# Minibinder design against hydrogenase 2 maturation endopeptidase

The target was hydrogenase 2 maturation endopeptidase from Caproiciproducens galactitolivorans.

Target sequence: MNNVSVVGIGNSLYCDDGVGCEVVRRLMERNKDDHLEFIIAESDIYYCLSKIHASRIVIVDALYAGYKPGSIHLFNLKECSACLQNGLSMHNQHLIPLLKTTGAFTILIIGIEPFELSLQAGLSHAMELCLPNIVNSTAVILSSIA

Starting binder: GRARLILRPDPNGGNTILEIELPDGTTINIYFPPEEEDEEVEEVEIDEELLPELIAHLDNPREIVREFRRRRR

All structures and binding outcomes here were predicted, not measured.

## The pairing strand and its neighbours

Introduced into the starting binder in the first trial, I28V+F32D gave a predicted affinity that was severely compromised. In the binder's third strand, I28 had rested against target I72 and I141, while F32 had no stable partner. The variant could not be placed reliably on the target, so no contacts explained the loss.

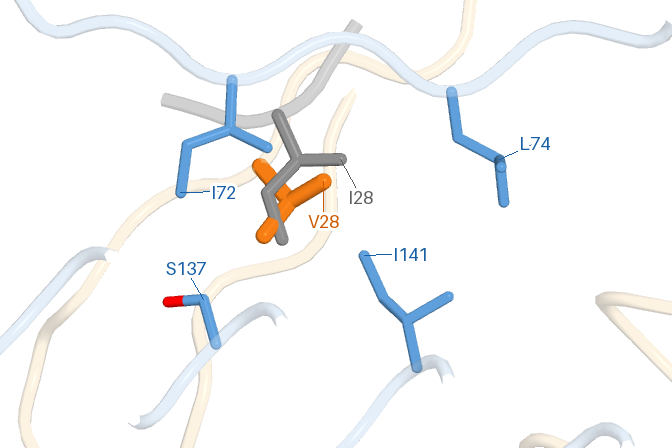
I28V, with the old side chain gray, the new one orange, and target I72, L74, S137 and I141 blue. The close-ups each come from a single predicted structure, whose polar contacts are dashed; the text goes by what most predictions agree on, which may be fewer bonds.

The N29S+I30V+Y31R variant was built from the baseline (the best design so far) and was predicted to bind much more weakly. S29 and V30 preserved most local contacts. R31 hydrogen-bonded to target Y67 and H73 but lost tyrosine's backbone bond to L74 and its packing against H73 and F75, which may have loosened the strand pairing.

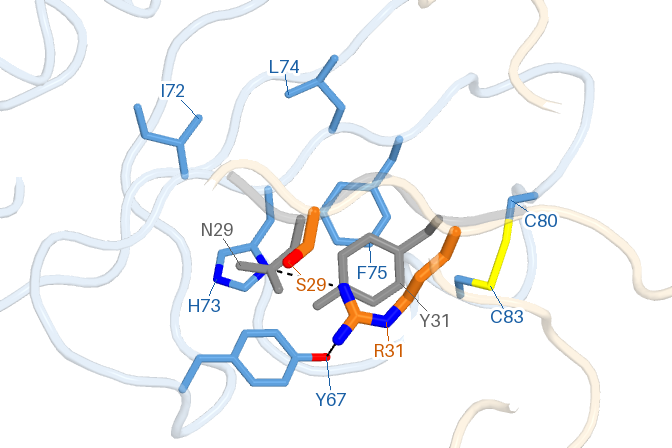
Y31R and N29S beside target Y67, I72, H73, L74 and F75.

Y31F+L58V was predicted to improve binding, and the variant became the baseline. Lacking the hydroxyl that had bonded to target H73, F31 lay among Y67, H73 and L84 and kept its backbone bond to L74. In a binder loop, V58 still touched target L74 and L108, though no longer I145 or N76. A nonpolar ring may have suited position 31 better, but neither replacement was tested alone.

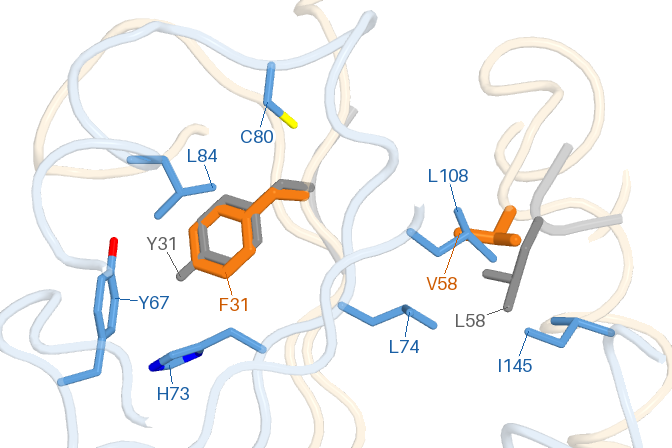
Y31F and L58V with target Y67, H73, L74, L84 and L108.

With P11D+I30M, the binder ranked in predicted affinity alongside the baseline, which was retained. Loop position 11 only grazed target Y67 either way, and methionine met target L74 as isoleucine had, suggesting some latitude among aliphatic side chains at position 30.

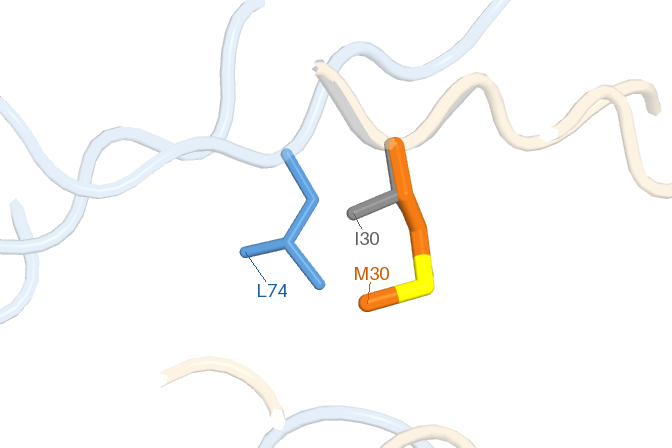
I30M beside target L74.

Introducing N12Q+I28L+P52L compromised the predicted affinity. Loop residue Q12 gained a hydrogen bond to the backbone of target A65, L28 still met I72 and I141, and helix position 52 stayed peripheral. However, binder I55 shifted from target I141 toward V140, hinting at a poorer fit of the helix.

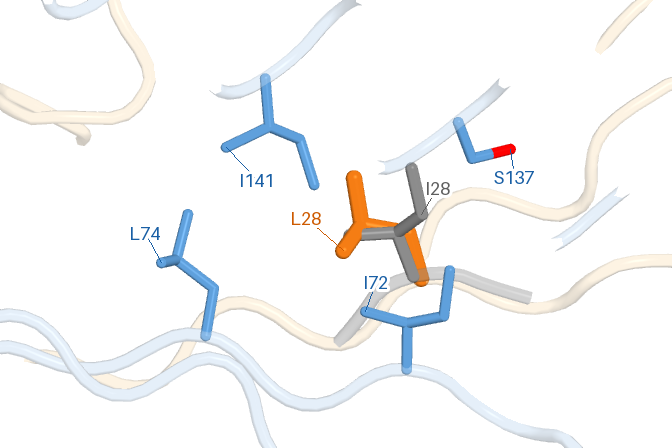
I28L among target I72, L74, S137 and I141.

The D24S+I28S+N29D variant was modelled as a far weaker binder than the baseline. D29 maintained the backbone pairing, but S24 and S28 only skimmed target N133 and I72, respectively, and position 28 lost I141. A small polar serine plausibly left that hydrophobic patch poorly covered.

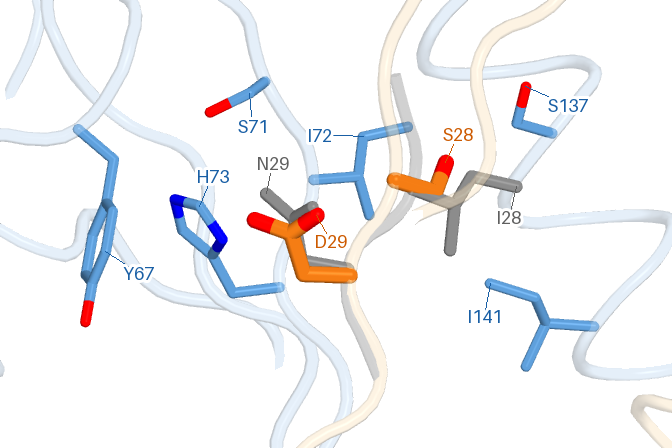
N29D and I28S with target I72, H73 and I141.

F31Y+I55S+V58S was predicted to impair binding. The restored tyrosine bonded to target H73 again, but S55 gave up the helix's contact with target I141, and S58 no longer reached L74 or L108. Lost hydrophobic packing was a reasonable explanation, though inseparable from the reversion at position 31.

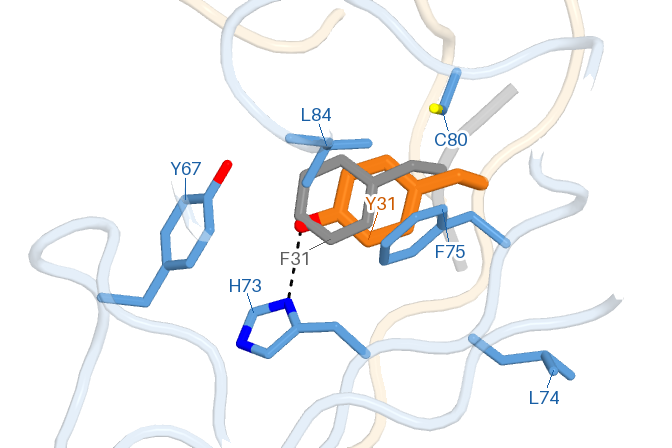
F31Y near target Y67, H73, F75 and L84.

With P11E+N29P, the binder ranked far below the baseline in computed affinity. Position 11 lost only a glancing contact with target Y67. N29 had paired with the backbone of target I72 and L74 and bonded to H73; of these bonds, P29 kept only that to L74. Proline has no backbone NH to donate, which presumably damaged the pairing.

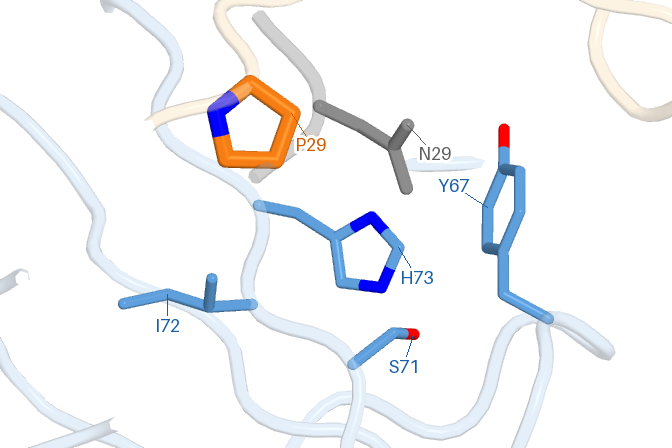
N29P beside target Y67, S71, I72 and H73.

## The hydrophobic patch and the aromatic site

Introduced into the baseline, R8I+I28V+D59E lowered the computed affinity. Position 8 stayed off the interface. Loop residue E59 kept the salt bridge to target R56 and exchanged a hydrogen bond to N76 for one to T106. The shorter V28 touched target I72 but not I141, a possible source of the loss.

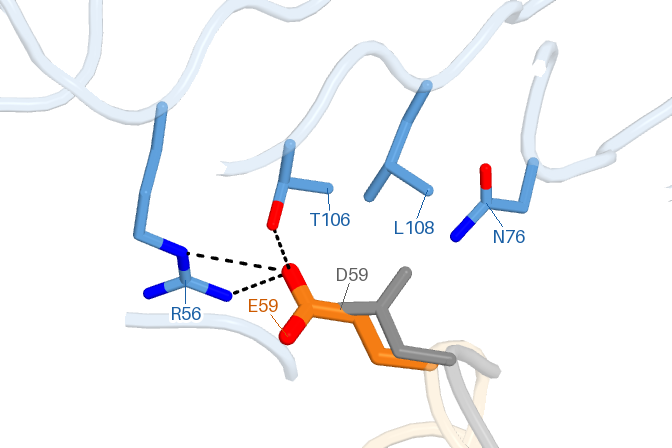
D59E with target R56, N76, T106 and L108.

The I28Q+P52N variant was predicted to be much the weaker binder. N52 remained marginal, while Q28 kept target I72 but lost I141, as did binder I55. A polar amide appeared ill suited to lying between these target isoleucines.

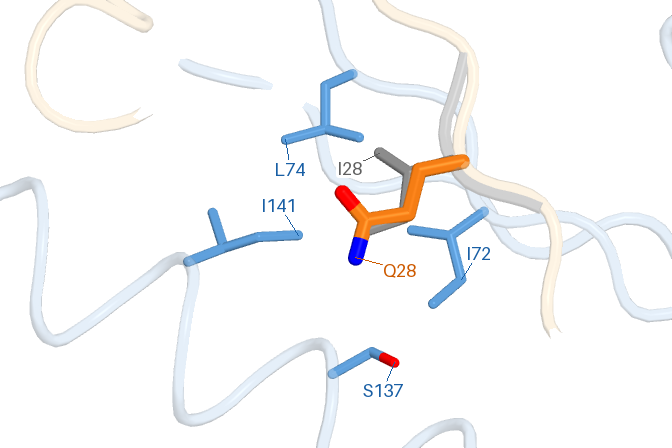
I28Q among target I72, L74, S137 and I141.

D10W+I17K+F31I was computed to weaken binding. In its loop, W10 traded a hydrogen bond to target Y67 for packing against Y67, H73 and L84. K17, in the second strand, hardly reached target Y67, and I31 left it for F75. The added tryptophan apparently did not make up for the original arrangement around Y67.

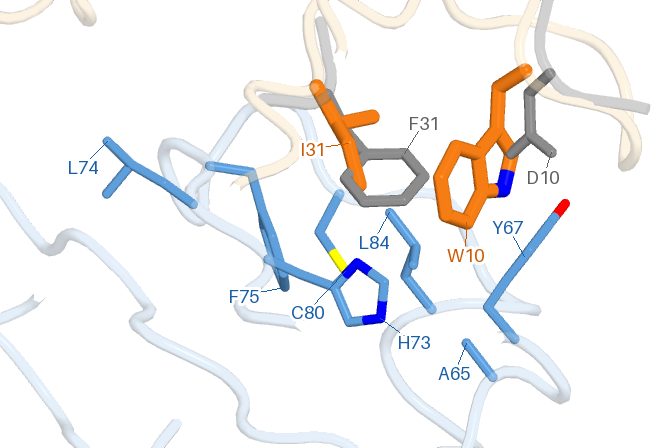
F31I and D10W with target Y67, H73, F75 and L84.

With L22F+F32M+A56S, the binder was predicted to rank below the baseline. Positions 22 and 56 brushed target S137 and S144 before and after, and M32 lost a faint contact with C80. Binder T26 also slipped off target I72, but these small changes did not clearly explain the result.

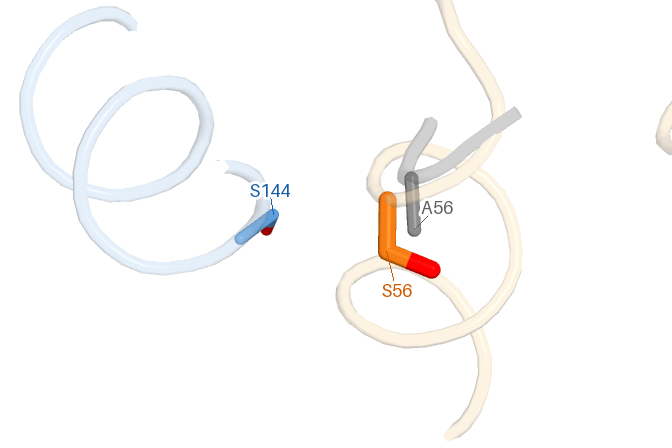
A56S beside target S144.

Introducing D10E+P52L+V58E sharply reduced the predicted affinity. L52 settled against target V140, but E10 lost the hydrogen bond to Y67, and E58 abandoned L74 and L108. Binder I55 also lost its packing. A carboxylate is costly to bury against leucines, which may have displaced this side of the binder.

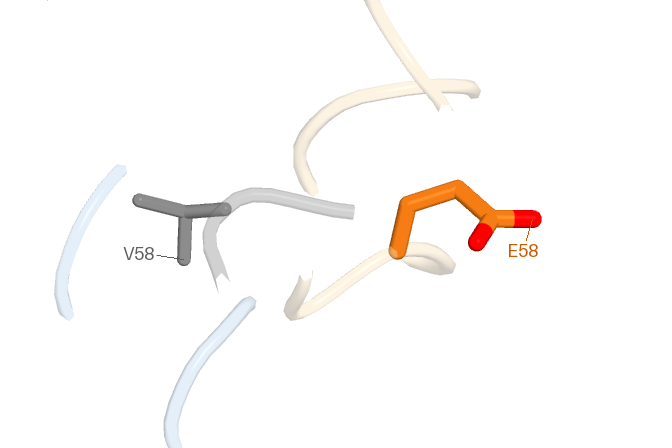
V58E, with the old binder laid onto the new pose and no target residue near enough to draw.

Built from the baseline, the D24F+F31A variant was computed to be the weaker binder. F24 made less contact with target N133 than aspartate had. A31 retained the backbone bond to target L74 but none of the ring's packing against Y67, H73 and L84, suggesting that this position contributed more than strand pairing.

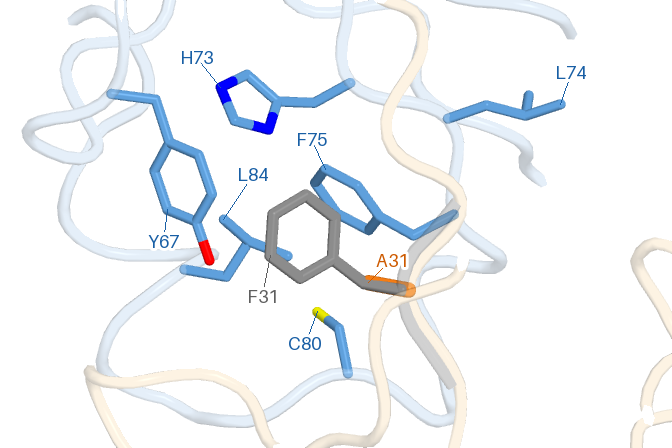
F31A near target Y67, H73, L74 and L84.

T27F+I28V+N29V was predicted to impair binding. The strand's backbone pairing survived, and F27 and V29 added packing against target K68 and Y67, respectively. Yet V29 could not hydrogen-bond to target H73, and V28 again fell short of I141, losses that may have outweighed the gains.

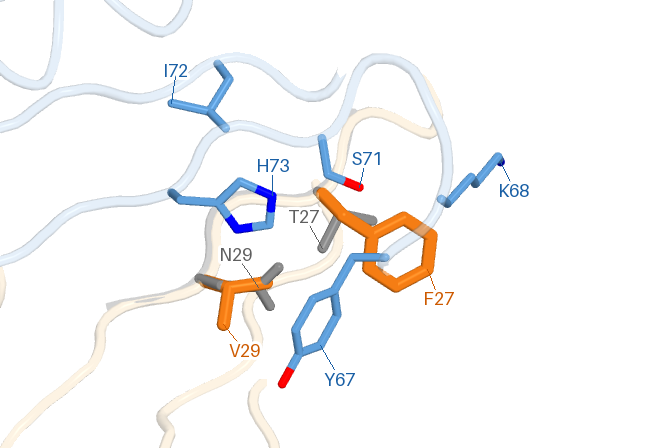
N29V and T27F with target Y67, K68, I72 and H73.

## The periphery and the surface around target L74

With E36P+D47P+L50E, the binder ranked above the baseline in predicted affinity, and these replacements were carried forward. The positions, in a loop, the fourth strand and the first helix, had no lasting target contact before or after. Contacts therefore did not explain the gain, although prolines might have stiffened the binder's fold.

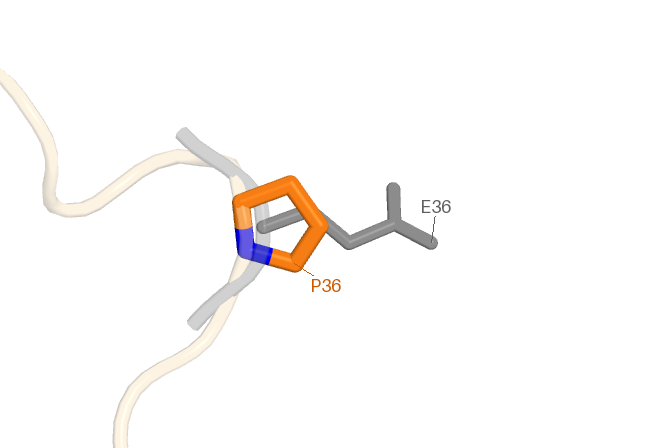
E36P, with no target residue near enough to draw.

Introduced into this new baseline, D24E+P52E compromised the modelled affinity. E24 added a hydrogen bond to target N133, while E52 leaned on V140 and bonded to S143, where proline had been marginal. These gains did not account for the outcome; partly burying a charge or removing the proline may have carried a cost.

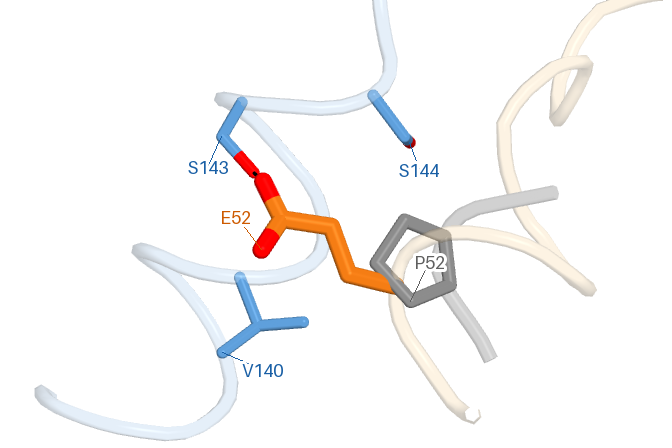
P52E beside target V140, S143 and S144.

The G14W+I30W+F31V variant was predicted to be far weaker than the baseline. Loop residue W14 reached target C83 and W30 stayed on L74, but V31 lost Y67 and H73. Binder I28 also parted from target I141, and N29 lost its bond to H73. Extra bulk beside a missing ring may have unsettled the strand.

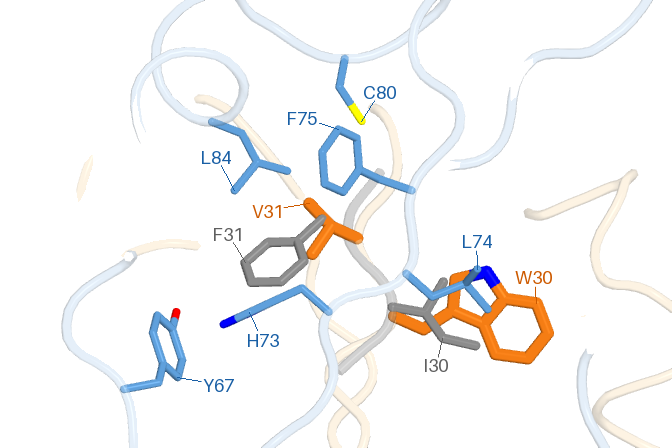
F31V and I30W with target Y67, H73, L74 and L84.

L22Q+V58T was computed to weaken binding. In the second strand, Q22 turned a light touch on target S137 into a hydrogen bond. T58 bonded to target S144 and kept L74 but lost L108. The new polar bonds seemingly did not repay the loss of nonpolar packing.

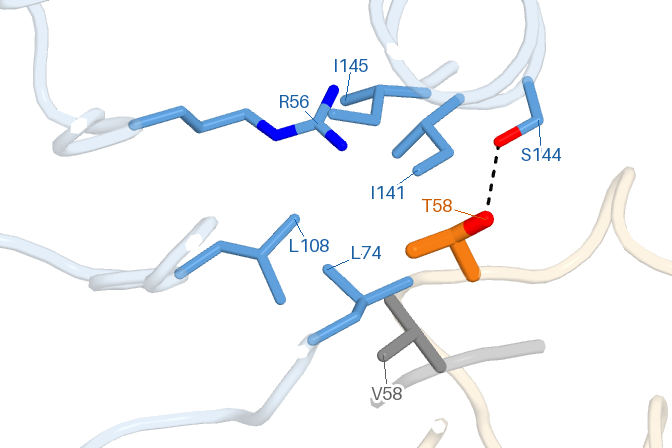
V58T near target L74, L108 and S144.

## The whole interface

The best design carried Y31F+L58V and E36P+D47P+L50E. It was predicted to bind far better than the starting binder, with a confidently modelled interface.

Final binder: GRARLILRPDPNGGNTILEIELPDGTTINIFFPPEPEDEEVEEVEIPEEELPELIAHVDNPREIVREFRRRRR

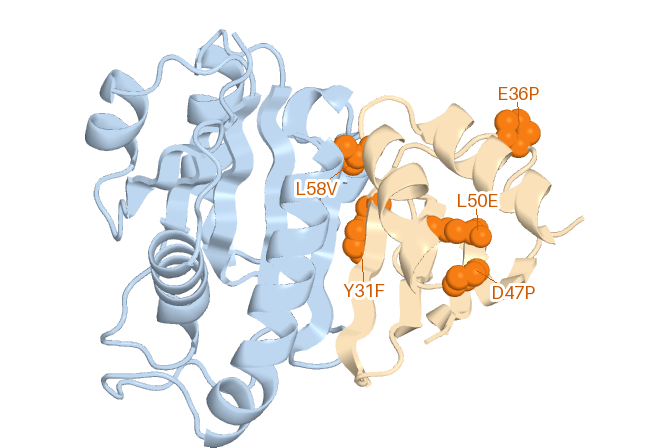
The final complex, with the target pale blue, the binder pale orange and side chains that differ from the start as orange spheres.

Because every trial combined replacements, preferences at single positions remained inferences. The predictions favored a binder strand whose backbone at positions 27, 29 and 31 paired with target I72 and L74. Along it, they favored isoleucine at 28 to span target I72 and I141, asparagine at 29 to bond with H73, isoleucine or methionine at 30 against L74, and phenylalanine at 31 among Y67, H73 and L84.

Around that strand, the favored design held target Y67 with binder D10 and I17, covered target I141, L74 and L108 with the nonpolar binder residues I55 and V58, and offered an acidic side chain at 59 to target R56. The predictions argued against proline at 29, smaller or polar residues at 28, loss of the ring at 31, and polar or charged residues at 55 and 58, even in variants that gained hydrogen bonds at the rim.